Q: What is the target, and where does the binder sit?

A: It is DAD1 from Dimargaritaceae, a subunit of the fungal DASH complex; the sequence may cover just one domain. The site is a long helical face, with a stripe of hydrophobic side chains bordered by polar ones.

Q: Here is the target: MSSSGDSQAFERERNHLIYEIAQGLDRLTNNLSQLNRNLQDANSLGQSMEQTADVWRAFNQQIAQTSNDPSDNRVE

And the starting 78-residue minibinder: MSSSEEARAFIAIVRIAIKNTEIIIEEPETIIELLEELLENSGITEEEKEAAKEIKEIVEELKERLEELKELLEEIAS

How do they meet?

A: All structures and binding outcomes here are computed rather than measured. The binder's first helix runs along the target from Met49 to Arg14. A loop then passes target Phe10, and a second helix adds scattered contacts. Each round edits the binder and is compared with the parent sequence, the best design so far.

Q: Does A7E/G43A weaken binding?

A: No, it is predicted to strengthen it, and both edits join the parent sequence. In the binder's loop, Gly43 only grazes target Arg14, whereas Ala43 rests against target Phe10, Glu11 and Arg14. Binder position 7 brushes target Met49 either way. The added methyl plausibly fills a gap, though neither edit is tested alone.

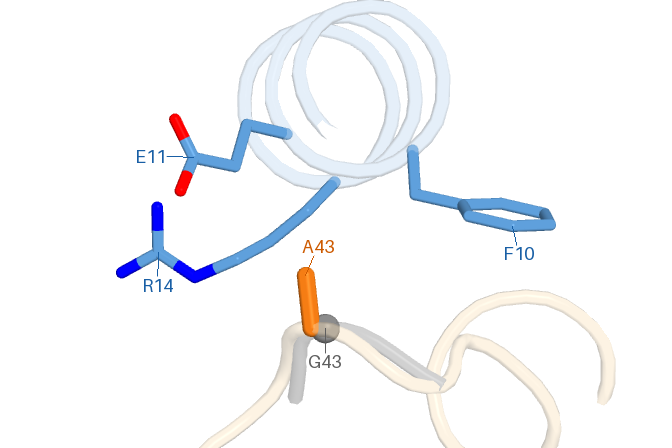
G43A beside target Phe10, Glu11 and Arg14, with the old side chain gray, the new one orange and target residues blue. Throughout, dashed lines are the polar contacts of just the one model drawn; the description keeps to bonds found in a majority of the models.

Q: So if I introduce N20D/I24V/P28I, does binding go down?

A: No, predicted binding goes up, and all three first-helix edits are kept. Binder Asn20 skims target Leu35 and Asn38; Asp20 lies against the leucine and hydrogen-bonds to the asparagine, which loses its bond to binder Ala17's backbone. Binder Val24 keeps target Asn31 and Leu32 but trades Leu35 for Leu28, which binder position 28 meets before and after. Removing proline may also steady the helix, but the credit cannot be divided.

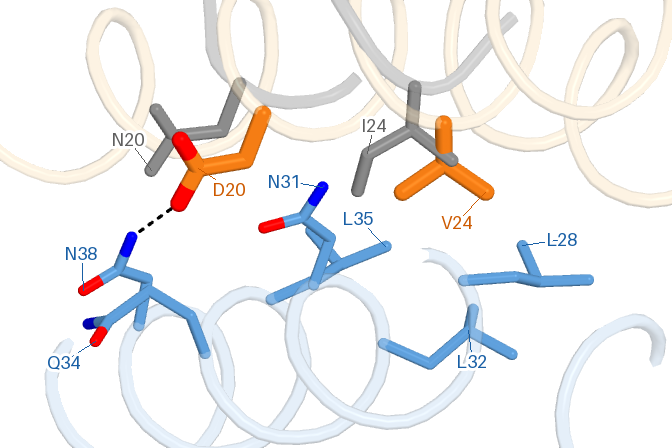
I24V and N20D near target Leu28, Asn31, Leu32, Leu35 and Asn38, with the old binder laid onto the new pose.

Q: What happens to binding if we go with I13K/E48D?

A: Nothing really; the prediction is roughly unchanged, so neither is kept. Binder Lys13 retains isoleucine's contacts with target Asp41 and Ala42 and adds Leu45, perhaps because its long carbon stem can substitute. On the second helix, shortening Glu48 loses a marginal contact with target Arg14.

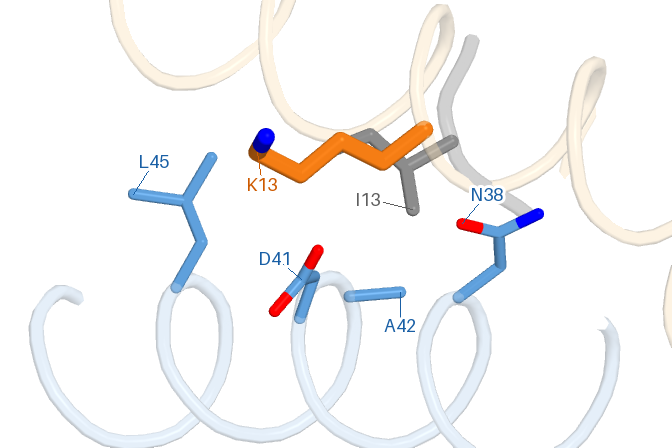
I13K with target Asn38, Asp41, Ala42 and Leu45.

Q: Characterise the effect of E37D/E68K on binding to the target.

A: Neutral: modelled binding is unaltered, and the parent sequence stays. Binder Glu37 sits near the like-charged target Glu13; Asp37 avoids that while still meeting target Leu17, so the repulsion seems to cost little. Binder position 68 makes no lasting contact.

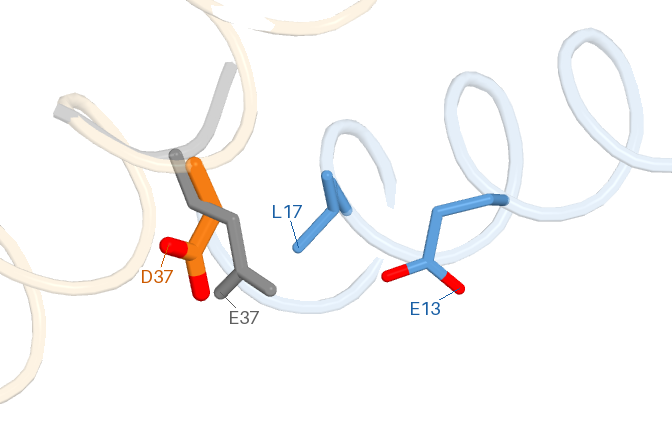
E37D with target Glu13 and Leu17.

Q: Is A9N/E37L bad news for binding?

A: No, the prediction is neutral, and neither is adopted. Binder Leu37 also removes the like-charge pairing and keeps target Leu17, so a hydrophobic side chain offers no evident advantage here. Binder position 9 still only grazes target Leu45.

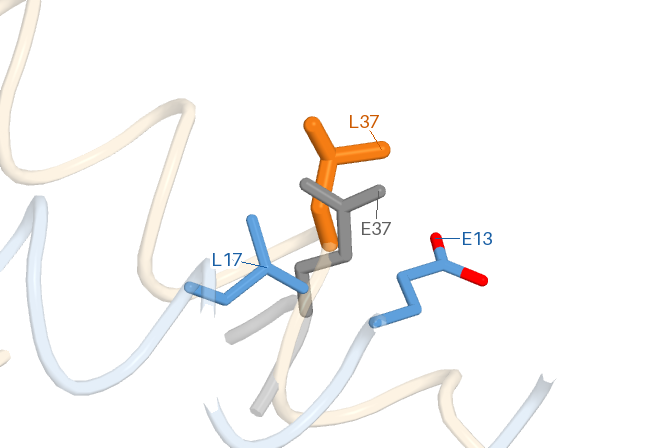
E37L with target Glu13 and Leu17.

Q: Does A17K/I55V weaken binding?

A: Yes, predicted binding is far weaker, and both are dropped. In the parent sequence, Ala17 faces target Leu35, Asn38 and Leu39, while Ile55 meets target Leu25. The variant cannot be placed reliably, so its contacts are unknown. A long, charged lysine may fit poorly between those leucines, though I55V could contribute.

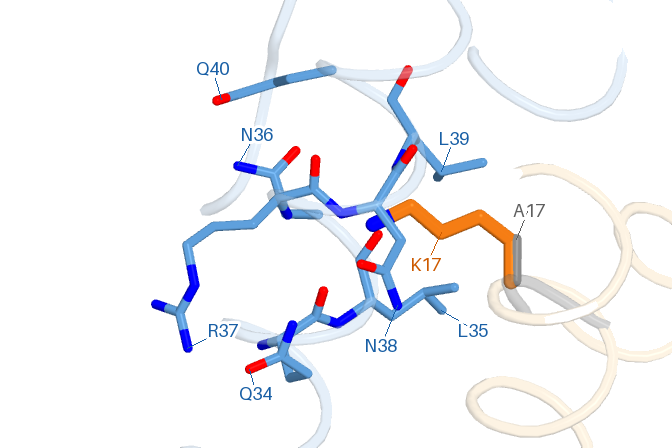
A17K laid onto the earlier design's pose, near target Leu35, Asn38 and Leu39.

Q: If I introduce L35F/L66Q, does binding go down?

A: No, it is expected to hold steady, and neither is kept. Binder Phe35 meets target Ile21 as leucine does, and binder Gln66 stays peripheral, skimming target Leu32 and Leu35. Contacts elsewhere with target Glu11 and Leu25 lapse without apparent cost.

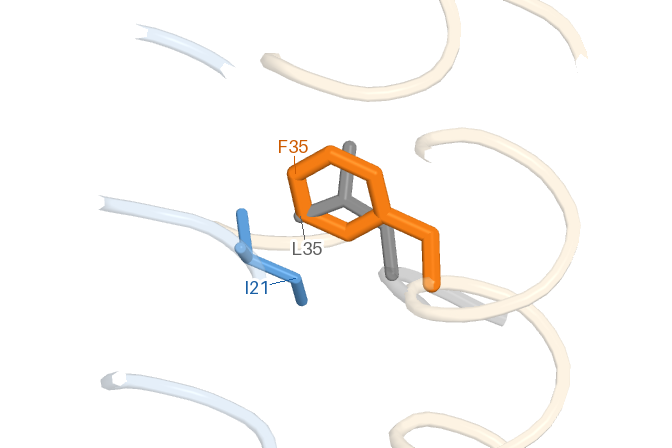
L35F beside target Ile21.

Q: What happens with E37D/V59D?

A: Computed binding is roughly unchanged, so the parent sequence stands. Binder Asp37 again keeps target Leu17. Binder position 59 only brushes target Leu25 and Leu28 either way, which may be why a charge is tolerated there.

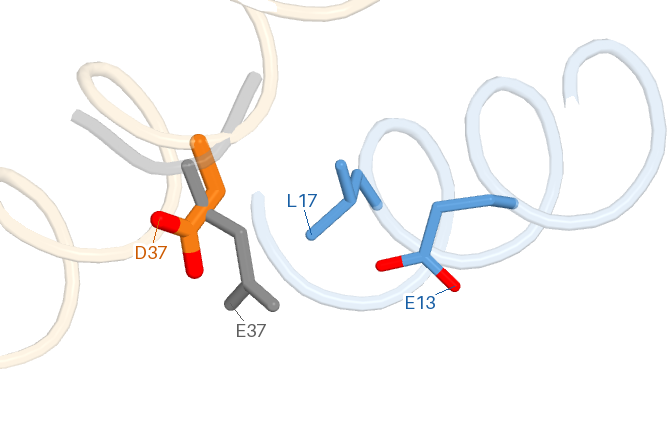
E37D near target Glu13 and Leu17.

Q: Characterise the effect of E61T/R65K/L72I.

A: Neutral in the prediction, and none is carried forward. These second-helix positions have no stable contact with the target before or after.

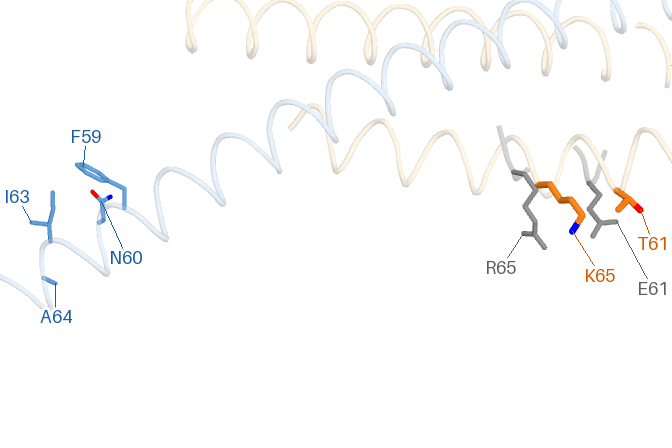
R65K and E61T with target Phe59, Asn60, Ile63 and Ala64.

Q: Is A17Q/L34N bad news for binding?

A: Yes, predicted binding suffers, and both are discarded. Binder Gln17 presses on target Asn38 and Leu39, while nearby binder Phe10, Ile13 and Asp20 lose contacts, suggesting crowding. Binder Asn34 keeps target Ile21 and swaps Glu20 for Leu17, putting a polar amide against hydrophobic side chains. Either edit could be responsible.

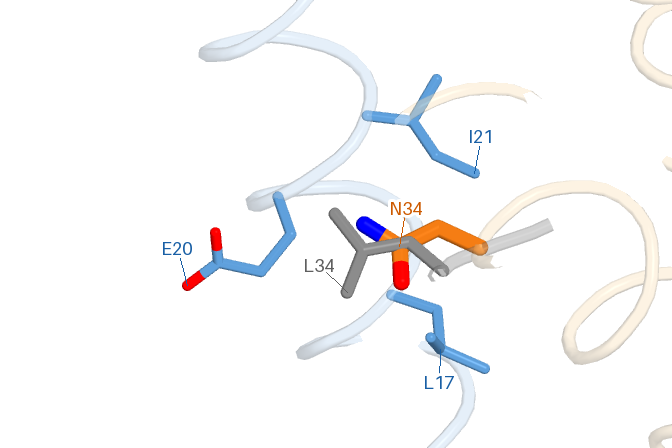
L34N with target Leu17, Glu20 and Ile21.

Q: Does A9E/I58K/V59M weaken binding?

A: No, modelled binding looks unaffected, and none is kept. Binder Glu9 firms up a faint contact with target Leu45, as binder Met59 does with target Leu25 and Leu28; binder position 58 stays clear. Binder Ile55 loses target Leu25, however, so the gains may be offset.

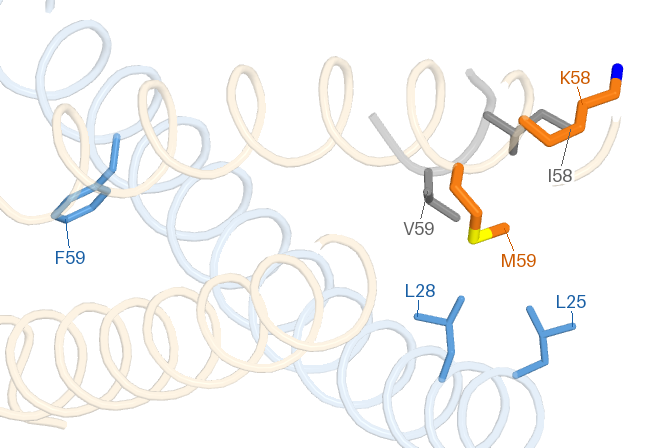
V59M and I58K with target Leu25, Leu28 and Phe59.

Q: So if I introduce E61D/E68R, does binding go down?

A: No, the prediction holds steady, and the parent sequence stays. Neither second-helix position engages the target, which probably explains why even a charge reversal is tolerated.

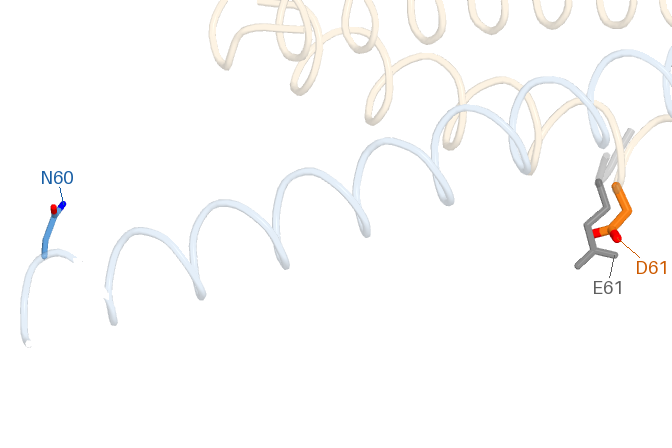
E61D with target Asn60.

Q: What happens if we go with V14I/N41D?

A: Predicted binding gets weaker, so both are dropped. Binder Asn41 hydrogen-bonds to target Phe10's backbone and leans on target Arg14; Asp41 only grazes them, and binder Ala43 loses target Glu11. Aspartate lacks the amide donor, and its charge may sit badly near target Glu11 and Glu13. Binder Ile14 gains a faint contact with target Ala42, and this round cannot separate the edits.

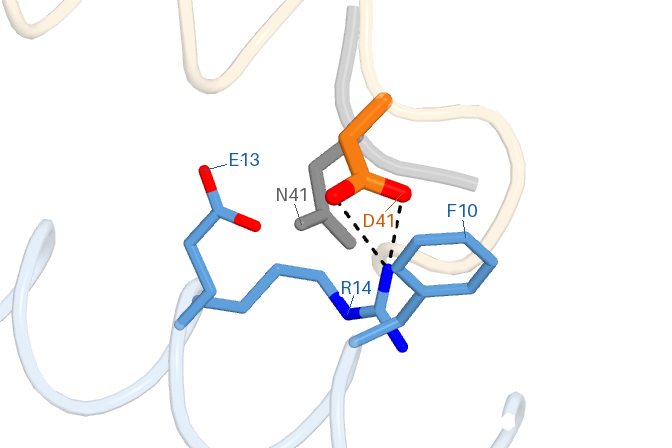
N41D with target Phe10, Glu13 and Arg14.

Q: Characterise the effect of A17V/E27D.

A: Favourable: predicted binding improves, and both enter the parent sequence. Binder Val17 nestles against target Leu35, Asn38 and Leu39, which alanine hardly reaches. Binder Asp27 keeps the hydrogen bond to target Asn31 and now rests on target Leu28 instead of Arg27. Binder Ile16, Ile23 and Val24 gain contacts, while Ile55 and Leu73 lose theirs. Compact, hydrophobic valine may fill a space unsuited to lysine or glutamine, although E27D could share the credit.

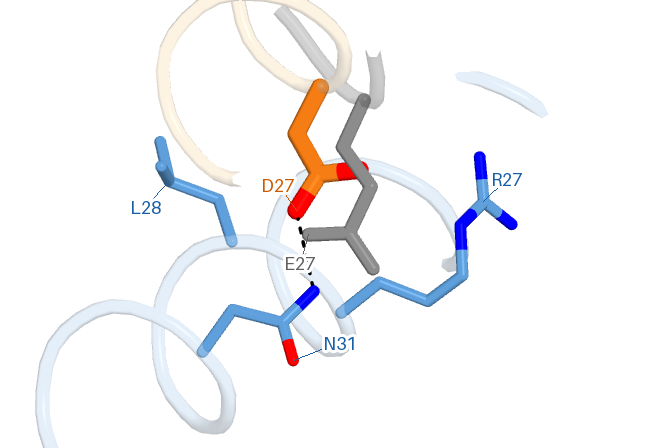
E27D with target Arg27, Leu28 and Asn31.

Q: Is S3P/V14I/E33G bad news for binding?

A: No, it is predicted to be neutral, and none is adopted. Binder positions 3 and 33 lie outside the interface, and Ile14 merely brushes target Ala42. That points toward N41D as the cause of the earlier decline.

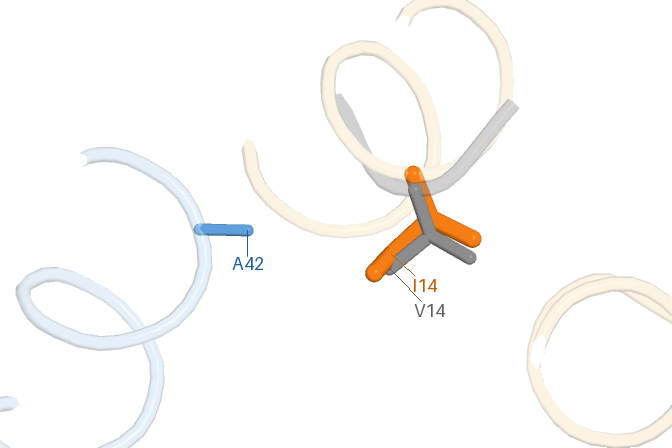
V14I beside target Ala42.

Q: Does V14I/L35A weaken binding?

A: No, computed binding looks unaffected; the parent sequence stands. Binder Ile14 again skims target Ala42. Binder Ala35 nearly lets go of target Ile21, while binder Glu48 picks up target Ile18. With alanine and phenylalanine both tolerated, size seems unimportant at binder position 35.

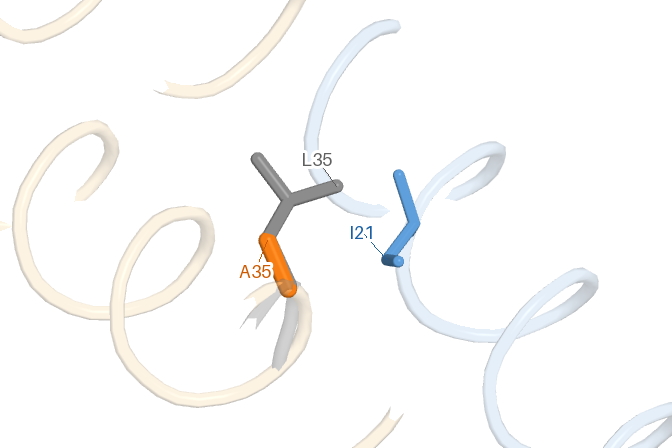
L35A beside target Ile21.

Q: If I introduce E7D/D20A, does binding go down?

A: Yes, it is predicted to drop, and neither is kept. In this parent sequence, Asp20 hydrogen-bonds to target Gln34 and Asn38. Alanine keeps target Leu35 but cannot form those bonds, and binder Ile16 also loses target Asn38. Binder position 7 still just grazes target Met49, so the lost hydrogen bonds are the likelier cause.

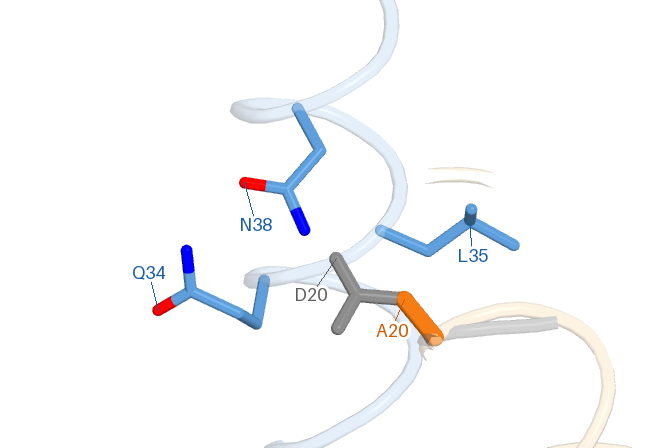
D20A with target Gln34, Leu35 and Asn38.

Q: What happens with N41T/V59M?

A: Nothing really, by prediction, so neither is adopted. Binder Thr41 gives up the hydrogen bond to target Phe10 and the contact with target Arg14. Meanwhile binder Met59 settles against target Leu28, and binder Asp20, Asp27 and Ala43 gain contacts. These may compensate, or aspartate's charge at position 41 may matter more than the missing bond.

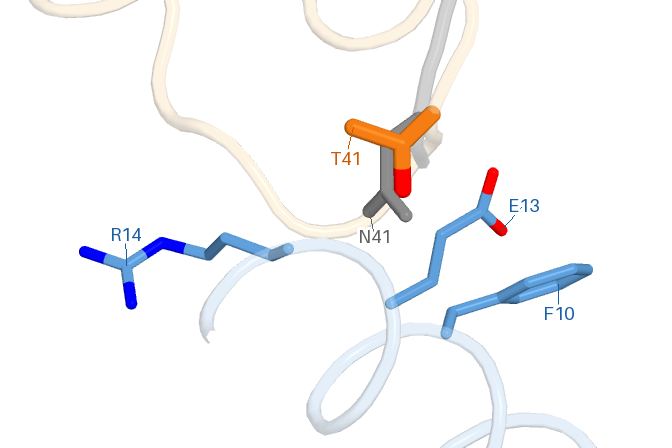
N41T with target Phe10, Glu13 and Arg14.

Q: Which design is best overall?

A: The one carrying A7E/A17V/N20D/I24V/E27D/P28I/G43A, predicted to bind far better than the start, with a confidently modelled interface: MSSSEEERAFIAIVRIVIKDTEIVIEDIETIIELLEELLENSAITEEEKEAAKEIKEIVEELKERLEELKELLEEIAS

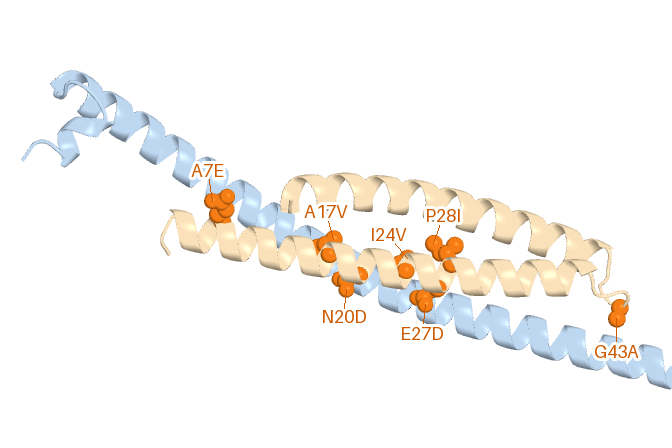
The final complex, target pale blue and binder pale orange, with side chains that differ from the start as orange spheres.

Q: What does this target want from a binder?

A: The predictions favor a hydrophobic helix face along the target's stripe, built from binder Phe10, Ile13, Val17, Val24, Ile28, Ile31, Leu34 and Leu38. Beside it, they favor short hydrogen-bond acceptors: binder Asp20 for target Gln34 and Asn38, and binder Asp27 for target Asn31. In the loop, neutral Asn41 and small Ala43 meet target Phe10, while binder Glu48 forms a salt bridge with target Arg14.

Because edits come in groups, single-position lessons are inferences. The predictions argue against long polar or charged side chains at binder position 17, alanine at 20, aspartate at 41 and possibly a polar residue at 34. They are largely indifferent to the edits tried at binder positions 35 and 37 and at second-helix positions outside the interface.